A helical surface rich in leucine, isoleucine and phenylalanine poses a problem of fit: a binder has to bury greasy side chains against it while accommodating the lysine and arginine among them. The target here is a DUF5667 domain-containing protein from the Microgenomates group, possibly one domain of it, and the binder is a 65-residue minibinder with three helices. All structures and effects on binding described here come from computation, not experiment.

Target sequence: MKRLFAAFFILLTVSSQANAQISPSPVPSVQPQVVYQAPETNLLPDSPLYKIRLALDRISLILSPNPYTKARKYVALADRELTTAVKVLEKGNGPLALHTAFRGENYMTLFVNTLKVVADSTDSLDLNITKLAHDAYPYHLQVIQSMIDKSSGDIQQELQKILEFSQRNENELNILEAEYSLQ

Starting binder: MDLQEKFIKAMVEQLRQRKDVTDDQAEEIYEILEDLFDDFDDSDDPEEQFELFLAFAELFFEAID

Backbone model:
Amino acid sequence: MKRLFAAFFILLTVSSQANAQISPSPVPSVQPQVVYQAPETNLLPDSPLYKIRLALDRISLILSPNPYTKARKYVALADRELTTAVKVLEKGNGPLALHTAFRGENYMTLFVNTLKVVADSTDSLDLNITKLAHDAYPYHLQVIQSMIDKSSGDIQQELQKILEFSQRNENELNILEAEYSLQ
Amino acid sequence: MDLQEKFIKAMVEQLRQRKDVTDDQAEEIYEILEDLFDDFDDSDDPEEQFELFLAFAELFFEAID
């Protein structure tokens, strides 16, 4: 079965290559958002495939053409990691859920740090980028609180620390914005 | 030379043909790929290793396109 399916897939792709001609037309709609659609709702960190995703995330960040594109990716990754952490917790893996949620909030730290470097070097800050994080923090708070409510013991205590971590990231962003809002 | 090493070098070379990256960025990406392939080697199941490789190859070339 699997060998026949793999052989069929290989033969089909060769035939499709022979017929490939024109790339599809660009989508005509203009989207103001640059957030990549997160396709990971079924892929969880307990899968070996998740390591592939994490590797590709790191490569994508390295290949970002500018720091604002990288910052947008950090927010999108953070949102995905928190959504994923909820699912991991619902499967009963508290330590992995905690690690996943922590990775999400660490992306928000990297977001703020990226903006600090850009703001210091250019003496300016694009407040449209910081709005993405301000829209995300209420969602992060809600998700982390829901995980706290669903947990107990040491996992719950560590999730409280992740909530405080999220709040510290937001405070750092507010400080940065205050420095540049009078430009 | 190790077959894994040759394959990773070829993937980074394909990346550099499509993207304008510095030598430092290419080296960082090489190390990411090396770590990932080491994780694939931890599997004792040859069918799982093959499926992980196919999934990775598809996503990698889609990501650098």
């Amino acid at each position: 079965m699997k060998r026949l399916f793999a052989a069929f897939f290989i033969l089909l792709t060769v035939s499709s290559q022979a017929n490939a001609q024109i790339s599809p037309s660009p989508v005509p709609s203009v989207q103001p958002q640059v957030v990549y659609q997160a396709p990971e709702t079924n892929l969880l960190p307990d899968s070996p495939l998740y390591k592939i995703r994490l590797a590709l995330d790191r490569i994508s960040l390295i290949l970002s053409p500018n720091p604002y594109t990288k910052a947008r990716k950090y927010v999108a990754l953070a949102d995905r990691e928190l959504t994923t952490a909820v699912k991991v917790l619902e499967k009963g893996n508290g330590p992995l859920a905690l690690h996943t949620a922590f990775r999400g909030e660490n992306y928000m730290t990297l977001f703020v740090n990226t903006l600090k470097v850009v703001a210091d070097s250019t003496d300016s800050l694009d407040l449209n980028i910081t709005k993405l994080a301000h829209d995300a923090y209420p969602y992060h708070l809600q998700v982390i609180q829901s995980m706290i409510d669903k947990s107990s013991g040491d996992i719950q205590q560590e999730l409280q620390k992740i909530l405080e971590f999220s709040q510290r990231n937001e405070n750092e962003l507010n400080i940065l914005e205050a420095e540049y809002s009078l430009q | 030379m190790d077959l894994q090493e040759k394959f990773i070098k070829a993937m980074v070379e394909q990346l550099r043909q499509r993207k304008d990256v510095t030598d430092d960025q290419a080296e960082e990406i090489y190390e990411i790929l090396e770590d990932l392939f080491d994780d694939f080697d931890d599997s004792d199941d040859p069918e799982e290793q093959f499926e992980l490789f196919l999934a990775f190859a598809e996503l990698f070339f889609e990501a650098i396109d």

At the start, binder helix 2 runs along the target from K51 to L63, and helix 3 meets target P48, L49, I52, L56 and I59. Each round changes the parent, meaning the best design so far. Residues belong to the binder unless marked as the target's.

## Round 1: positions 29 and 48

Swap in I to F at position 29 and E to L at position 48, and the binder is predicted to end up much weaker. In the parent, I29 nestles against target I59, I62 and L63, while E48 only grazes target P48. The variant cannot be placed reliably, so its contacts are unknown. A phenyl ring may be too bulky at 29, though the second change could also contribute.

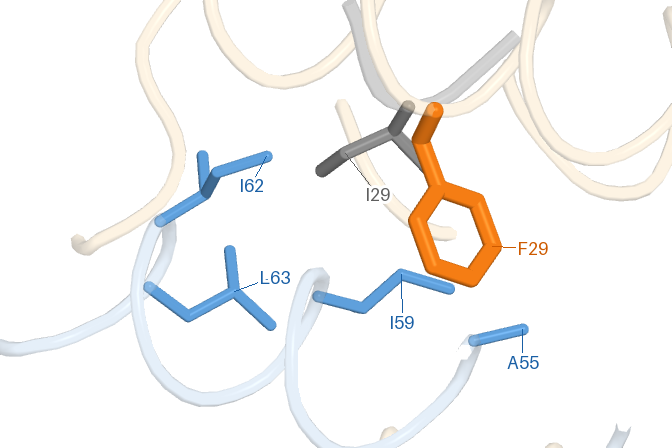
I to F at 29, overlaid on the parent's pose near target A55, I59, I62 and L63, with the old side chain gray, the new one orange and target residues blue. Here and below, any dashes link polar atoms that lie close in one sampled model; a bond that most other predictions lack is treated as absent in the text.

## Round 2: positions 25 and 32

For Q to E at position 25 with I to R at position 32, predicted binding points sharply downward. Q25 hydrogen-bonds to the backbone of target I62, and I32 lies against target A55, R58 and I59. Neither replacement holds a contact, and the binder docks differently. Glutamate lacks glutamine's hydrogen-bond donor, and arginine brings positive charge toward target R58, so either could be responsible.

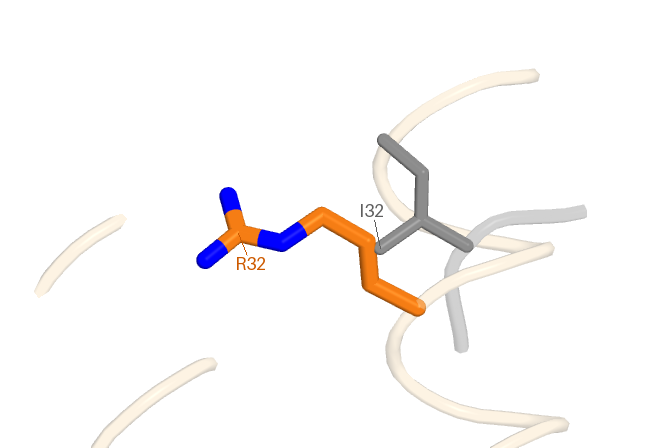
I to R at 32, with the old binder overlaid on the new pose and no target residue near enough to draw.

## Round 3: positions 19 and 32

With K to R at position 19 and I to V at position 32, we'd expect stronger binding than the parent's. V32 keeps isoleucine's contacts with target A55, R58 and I59, while R19 only brushes target L63, against which K19 rested. The binder shifts, D35 forms a salt bridge with target R58, and F60 leaves target L56. The smaller valine may let helix 2 settle better, but its effect is not isolated. Both changes pass into the new parent.

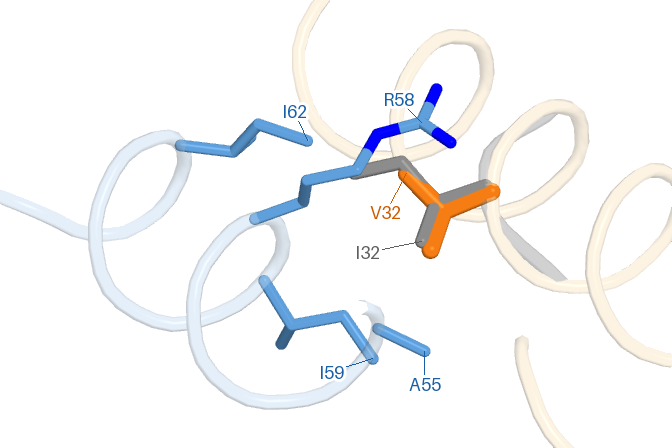
I to V at 32, with the old binder overlaid on the new pose, beside target A55, R58, I59 and I62.

## Round 4: positions 4, 18 and 65

In the variant with Q to W at position 4, R to T at position 18 and D to Y at position 65, the modelled interaction weakens. Of the old residues, only R18 reaches the target, lightly, at S16, and none of the new ones makes a lasting contact. The shifted binder even gains packing through L33, L36 and F60, so the contacts do not explain the decline.

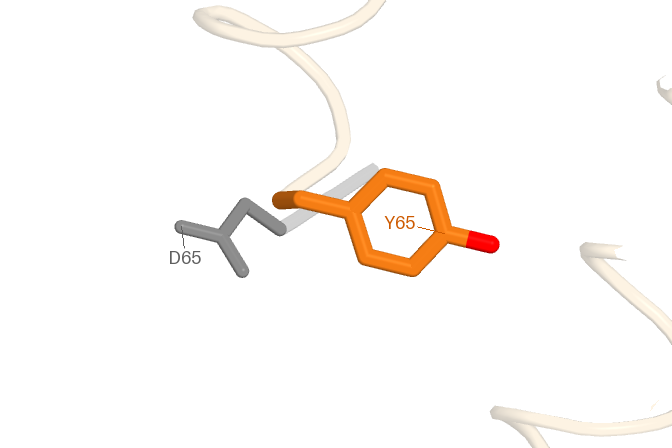
D to Y at 65, with the old binder overlaid on the new pose and no target residue within drawing range.

## Round 5: positions 25, 29 and 52

With Q to R at position 25, I to R at position 29 and L to P at position 52 applied, predicted binding is greatly reduced. No dependable placement emerges. Arginine at 29 would push a charge among target I59, I62 and L63, and proline probably distorts helix 3 where L52 meets target P48. The hydrogen bond from Q25 is also at stake, and the three effects cannot be separated.

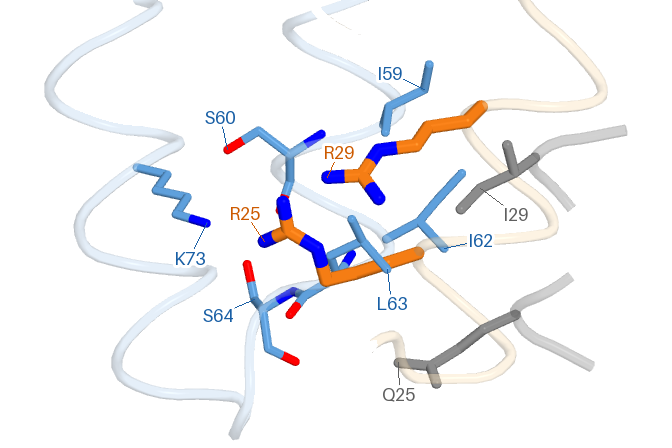
I to R at 29 and Q to R at 25, overlaid on the parent's pose near target I59, I62, L63 and K73.

## Round 6: positions 4 and 33

Swap in Q to N at position 4 and L to Y at position 33, and the model gives a far weaker binder. Position 4 is out of steady contact before and after. Y33 presses against target I59, which L33 only skims, and the binder moves. The large ring may be wedging the helices apart, in which case closer contact at one position costs fit overall.

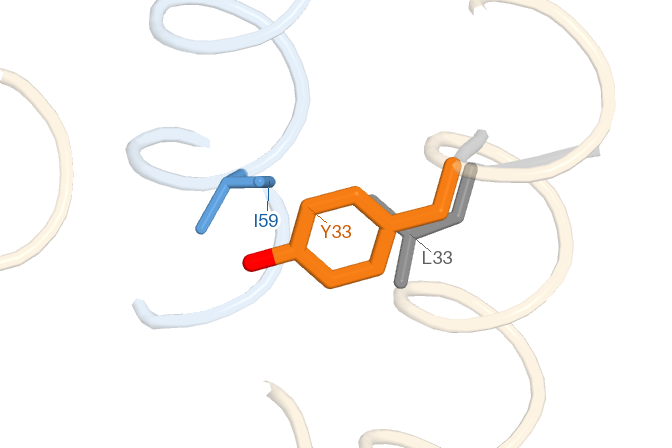
L to Y at 33, beside target I59.

## Round 7: positions 39, 54 and 59

The changes are D to I at position 39, L to D at position 54 and L to W at position 59, and predicted binding falls steeply. I39 still touches target K51 but cannot complement its charge. D54 gives up a faint contact with target F8. W59 spreads over target I52, R53 and L56, where leucine meets only L56. As the binder shifts, L36 loses target K51 and F60 loses target I59. Crowding by tryptophan is one plausible cause.

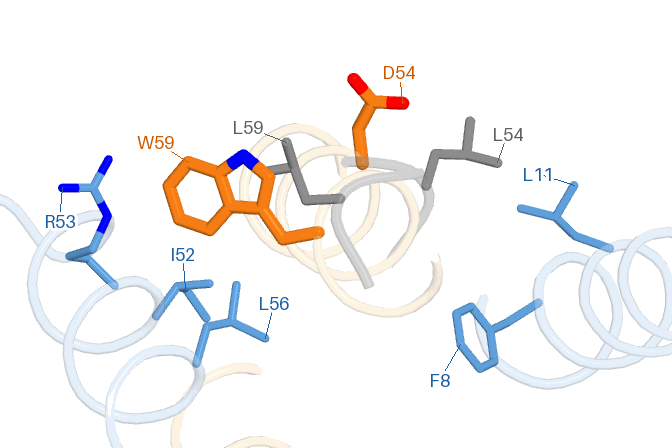
L to W at 59 and L to D at 54, with target F8, L11, I52, R53 and L56.

## Round 8: positions 28 and 56

For the variant with E to M at position 28 and F to H at position 56, we'd expect weaker binding than the parent's. M28 lies on target I62 as glutamate does. F56 covers target I52 and L56, whereas H56 touches target L49 instead. R19 gains a hydrogen bond to the backbone of target L63, but D35 and D39 lose target R58 and K51. Polar histidine probably suits this greasy patch less well than phenylalanine.

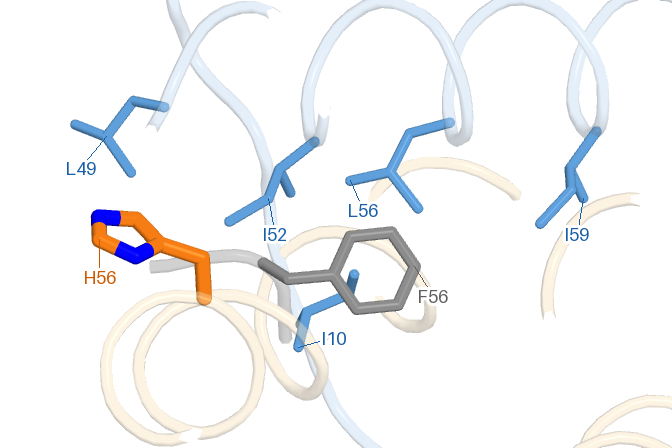
F to H at 56, among target L49, I52, L56 and I59.

## Round 9: positions 36, 53 and 60

In the variant with L to V at position 36, F to L at position 53 and F to H at position 60, the computed interaction is severely weakened. V36 scarcely reaches target K51 and A55, which L36 contacts firmly. Position 53 trades target F5 for L4 while keeping F8, and position 60 leaves target I59 for L12. L52 and F56 lose contacts too. Shrinking three hydrophobic side chains at once probably loosens the whole face.

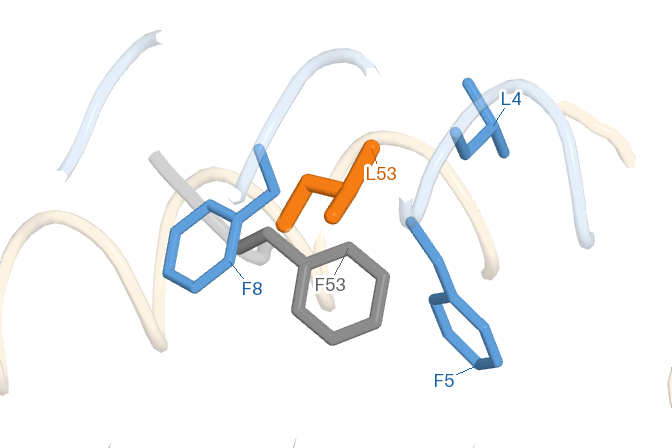
F to L at 53, with target L4, F5 and F8.

## Round 10: positions 15 and 62

With L to P at position 15 and E to V at position 62 applied, binding is expected to drop. P15 loses leucine's light touch on target L63, and neither residue at 62 engages the target steadily. R19 and L36 gain packing as the binder moves. The direct loss is small, so disruption of helix 1 by proline may matter more.

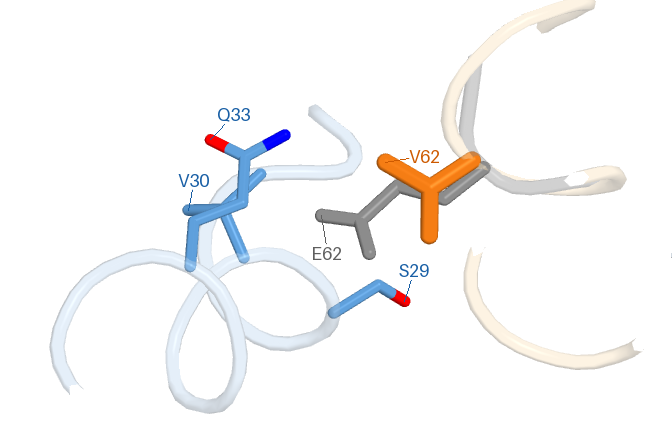
E to V at 62, with the old binder overlaid on the new pose, near target S29, V30 and Q33.

## Round 11: positions 25 and 37

Swap in Q to Y at position 25 and F to T at position 37, and the predicted result is a weaker binder. Y25 rests on target I62 and P65 but lacks glutamine's hydrogen bond to the target backbone, which the extra packing may not repay. Position 37 has no steady target contact either way, though removing its ring could loosen the binder's own fold.

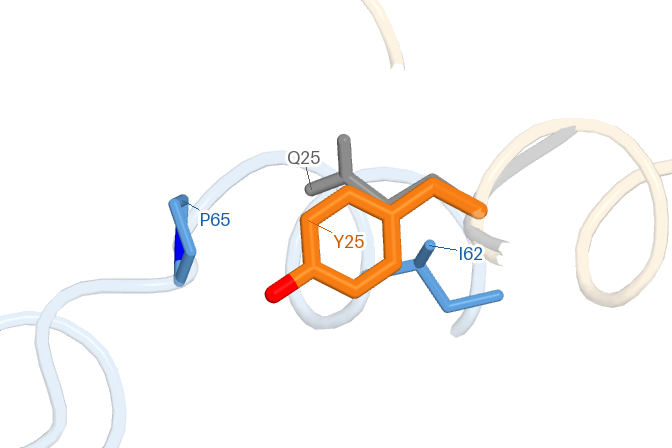
Q to Y at 25, with the old binder overlaid on the new pose, beside target I62 and P65.

## Round 12: positions 3 and 62

For L to N at position 3 with E to P at position 62, the predicted direction of binding is steeply down. Neither position holds the target before or after. The binder nevertheless shifts, gaining contacts through R18, R19 and L33 but losing the D35 salt bridge, L52 on target P48 and F56 on target I52. The cause is probably indirect, perhaps proline disturbing the end of helix 3.

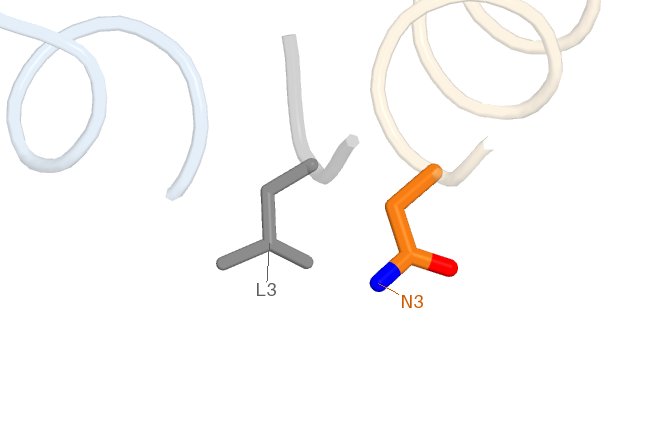
L to N at 3, with the old binder overlaid on the new pose and no target residue close enough to show.

## Round 13: positions 2 and 52

With D to S at position 2 and L to I at position 52, we'd expect binding to fall below the parent's. Position 2 stays clear of the target. The new isoleucine keeps target P48 and adds target L49 and I52 as the binder shifts, so the contacts offer no explanation. Like proline, though far more mildly, isoleucine favors a helix less than leucine does, which may contribute.

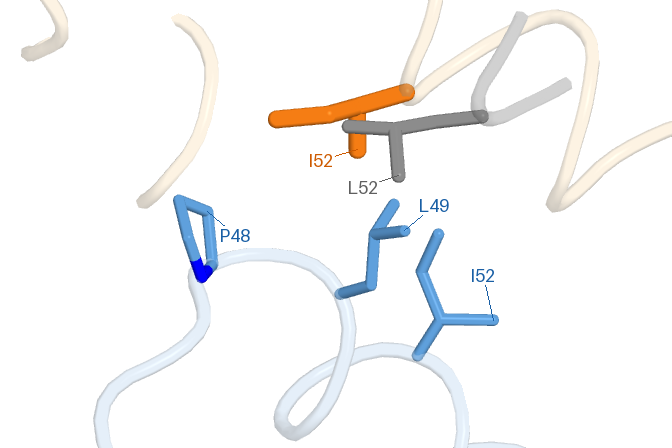
L to I at 52, against target P48, L49 and I52.

## Round 14: positions 29 and 43

In the variant with I to H at position 29 and S to Q at position 43, the predicted interaction is much weaker. No trustworthy complex is obtained. S43 is a loop residue without steady target contact, so suspicion falls on position 29. Phenylalanine, arginine and histidine there all accompany the same collapse, suggesting that target I59, I62 and L63 need a compact aliphatic partner, although none is tested alone.

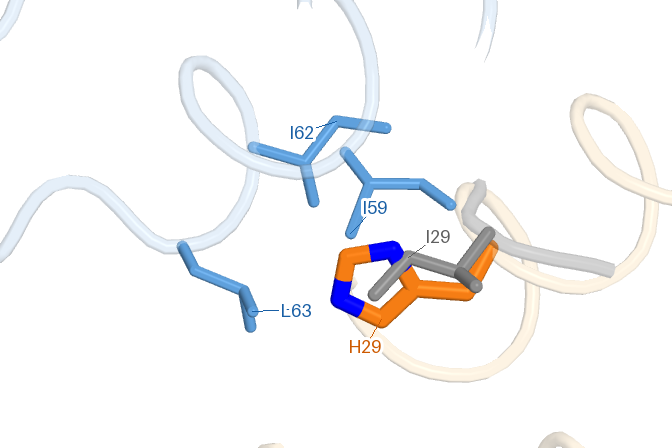
I to H at 29, overlaid on the parent's pose near target I59, I62 and L63.

## Round 15: positions 24, 33 and 59

With D to E at position 24, L to I at position 33 and L to Q at position 59 applied, predicted binding is enhanced. Position 24 remains out of contact. I33 sits against target I59 without tyrosine's bulk, and Q59 keeps leucine's contact with target L56. L36 gains target I52 and F56 gains target I59, while the D35 salt bridge disappears. Snugger hydrophobic packing is a plausible reason, but no single change can claim the credit. All three carry forward into the new parent.

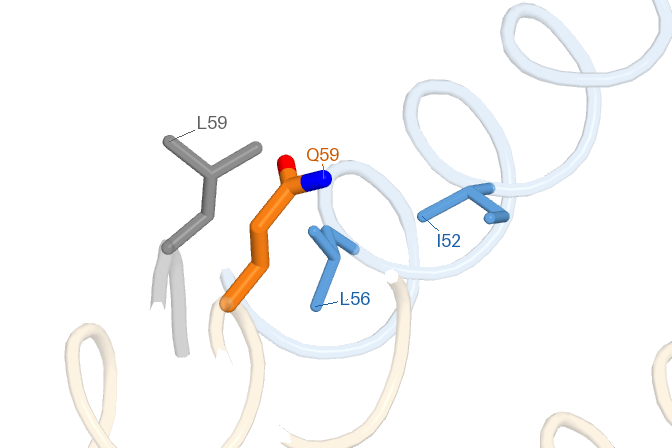
L to Q at 59, beside target I52 and L56.

## Round 16: positions 25, 54 and 61

Swap in Q to K at position 25, L to Q at position 54 and F to M at position 61, and the binder is predicted to bind about like the parent. K25 retains both the packing and the backbone hydrogen bond at target I62, consistent with a need for a donor of suitable reach. Q54 picks up target L11, while M61 lets go of target L12, and these may offset each other. The parent is kept.

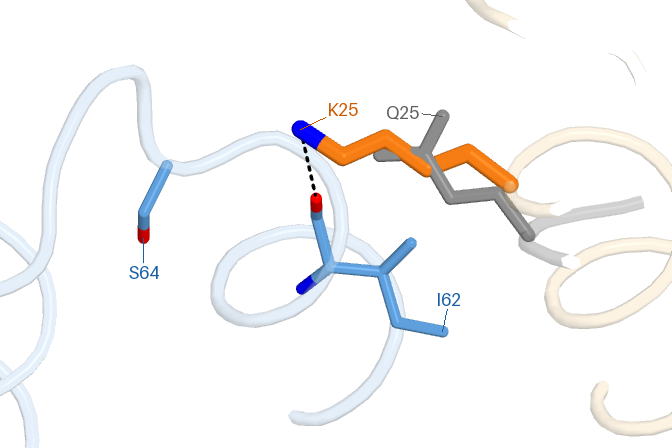
Q to K at 25, with target I62 and S64.

## Round 17: positions 46 and 58

For P to V at position 46 with E to K at position 58, predicted binding hardly moves. V46 reaches target L4, which proline does not, and F37 gains target F5. Position 58 makes no steady contact with either charge. The added packing near the target's N-terminus seems to bring little, and neither change is kept.

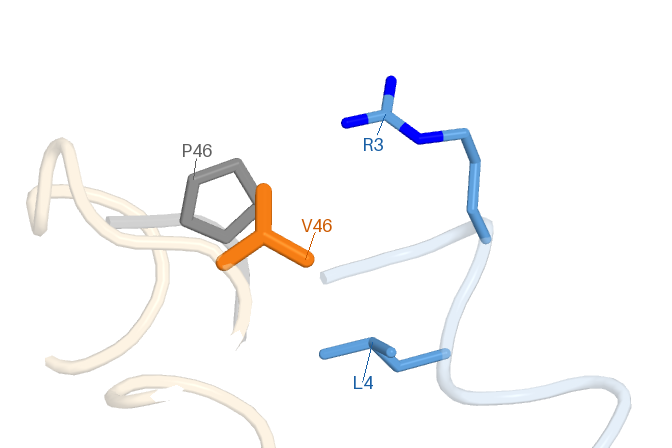
P to V at 46, near target R3 and L4.

## Round 18: positions 54 and 60

For the variant with L to V at position 54 and F to I at position 60, we'd expect weaker binding than the parent's. Neither residue at 54 holds the target. I60 keeps target I59 and adds target L56, and the D35 salt bridge returns, but L15 loses target L63. These exchanges do not clearly explain the decline, though histidine and isoleucine at 60 both accompany losses, hinting that phenylalanine fits best.

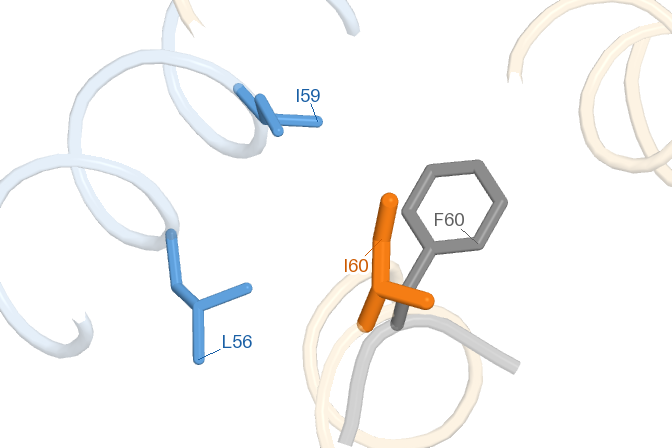
F to I at 60, against target L56 and I59.

## What the target favors

The best design is the round 15 variant, which carries R19, E24, V32, I33 and Q59. It is predicted to bind far better than the start, with a confidently modelled interface.

Final binder: MDLQEKFIKAMVEQLRQRRDVTDEQAEEIYEVIEDLFDDFDDSDDPEEQFELFLAFAEQFFEAID

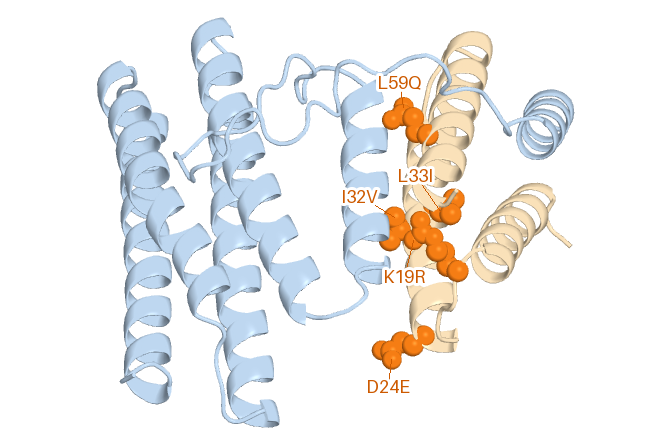
The final complex, with the target pale blue, the binder pale orange and the side chains that differ from the start as orange spheres.

Because changes always come in groups, preferences at single positions are inferences. The predictions favor an aliphatic ridge on helix 2: I29 against target I59, I62 and L63, V32 against target A55, R58 and I59, I33 against target I59, and L36 against target K51, I52 and A55. On helix 3 they favor F56 and F60 over the target's I52, L56 and I59 patch, L52 at target P48, and a slim side chain such as glutamine at 59. Helix 1 and F50, F53 and F61 add packing on the target's N-terminal helix.

At the edges, the models favor glutamine or lysine at 25, hydrogen-bonding to the backbone of target I62, and retain D39 paired with target K51. The salt bridge from D35 to target R58 appears dispensable. They argue against rings at 29 and 33, arginine at 29 and 32, tryptophan at 59, histidine at 56 and 60, and new prolines within helices, and they do not reliably reward extra contacts.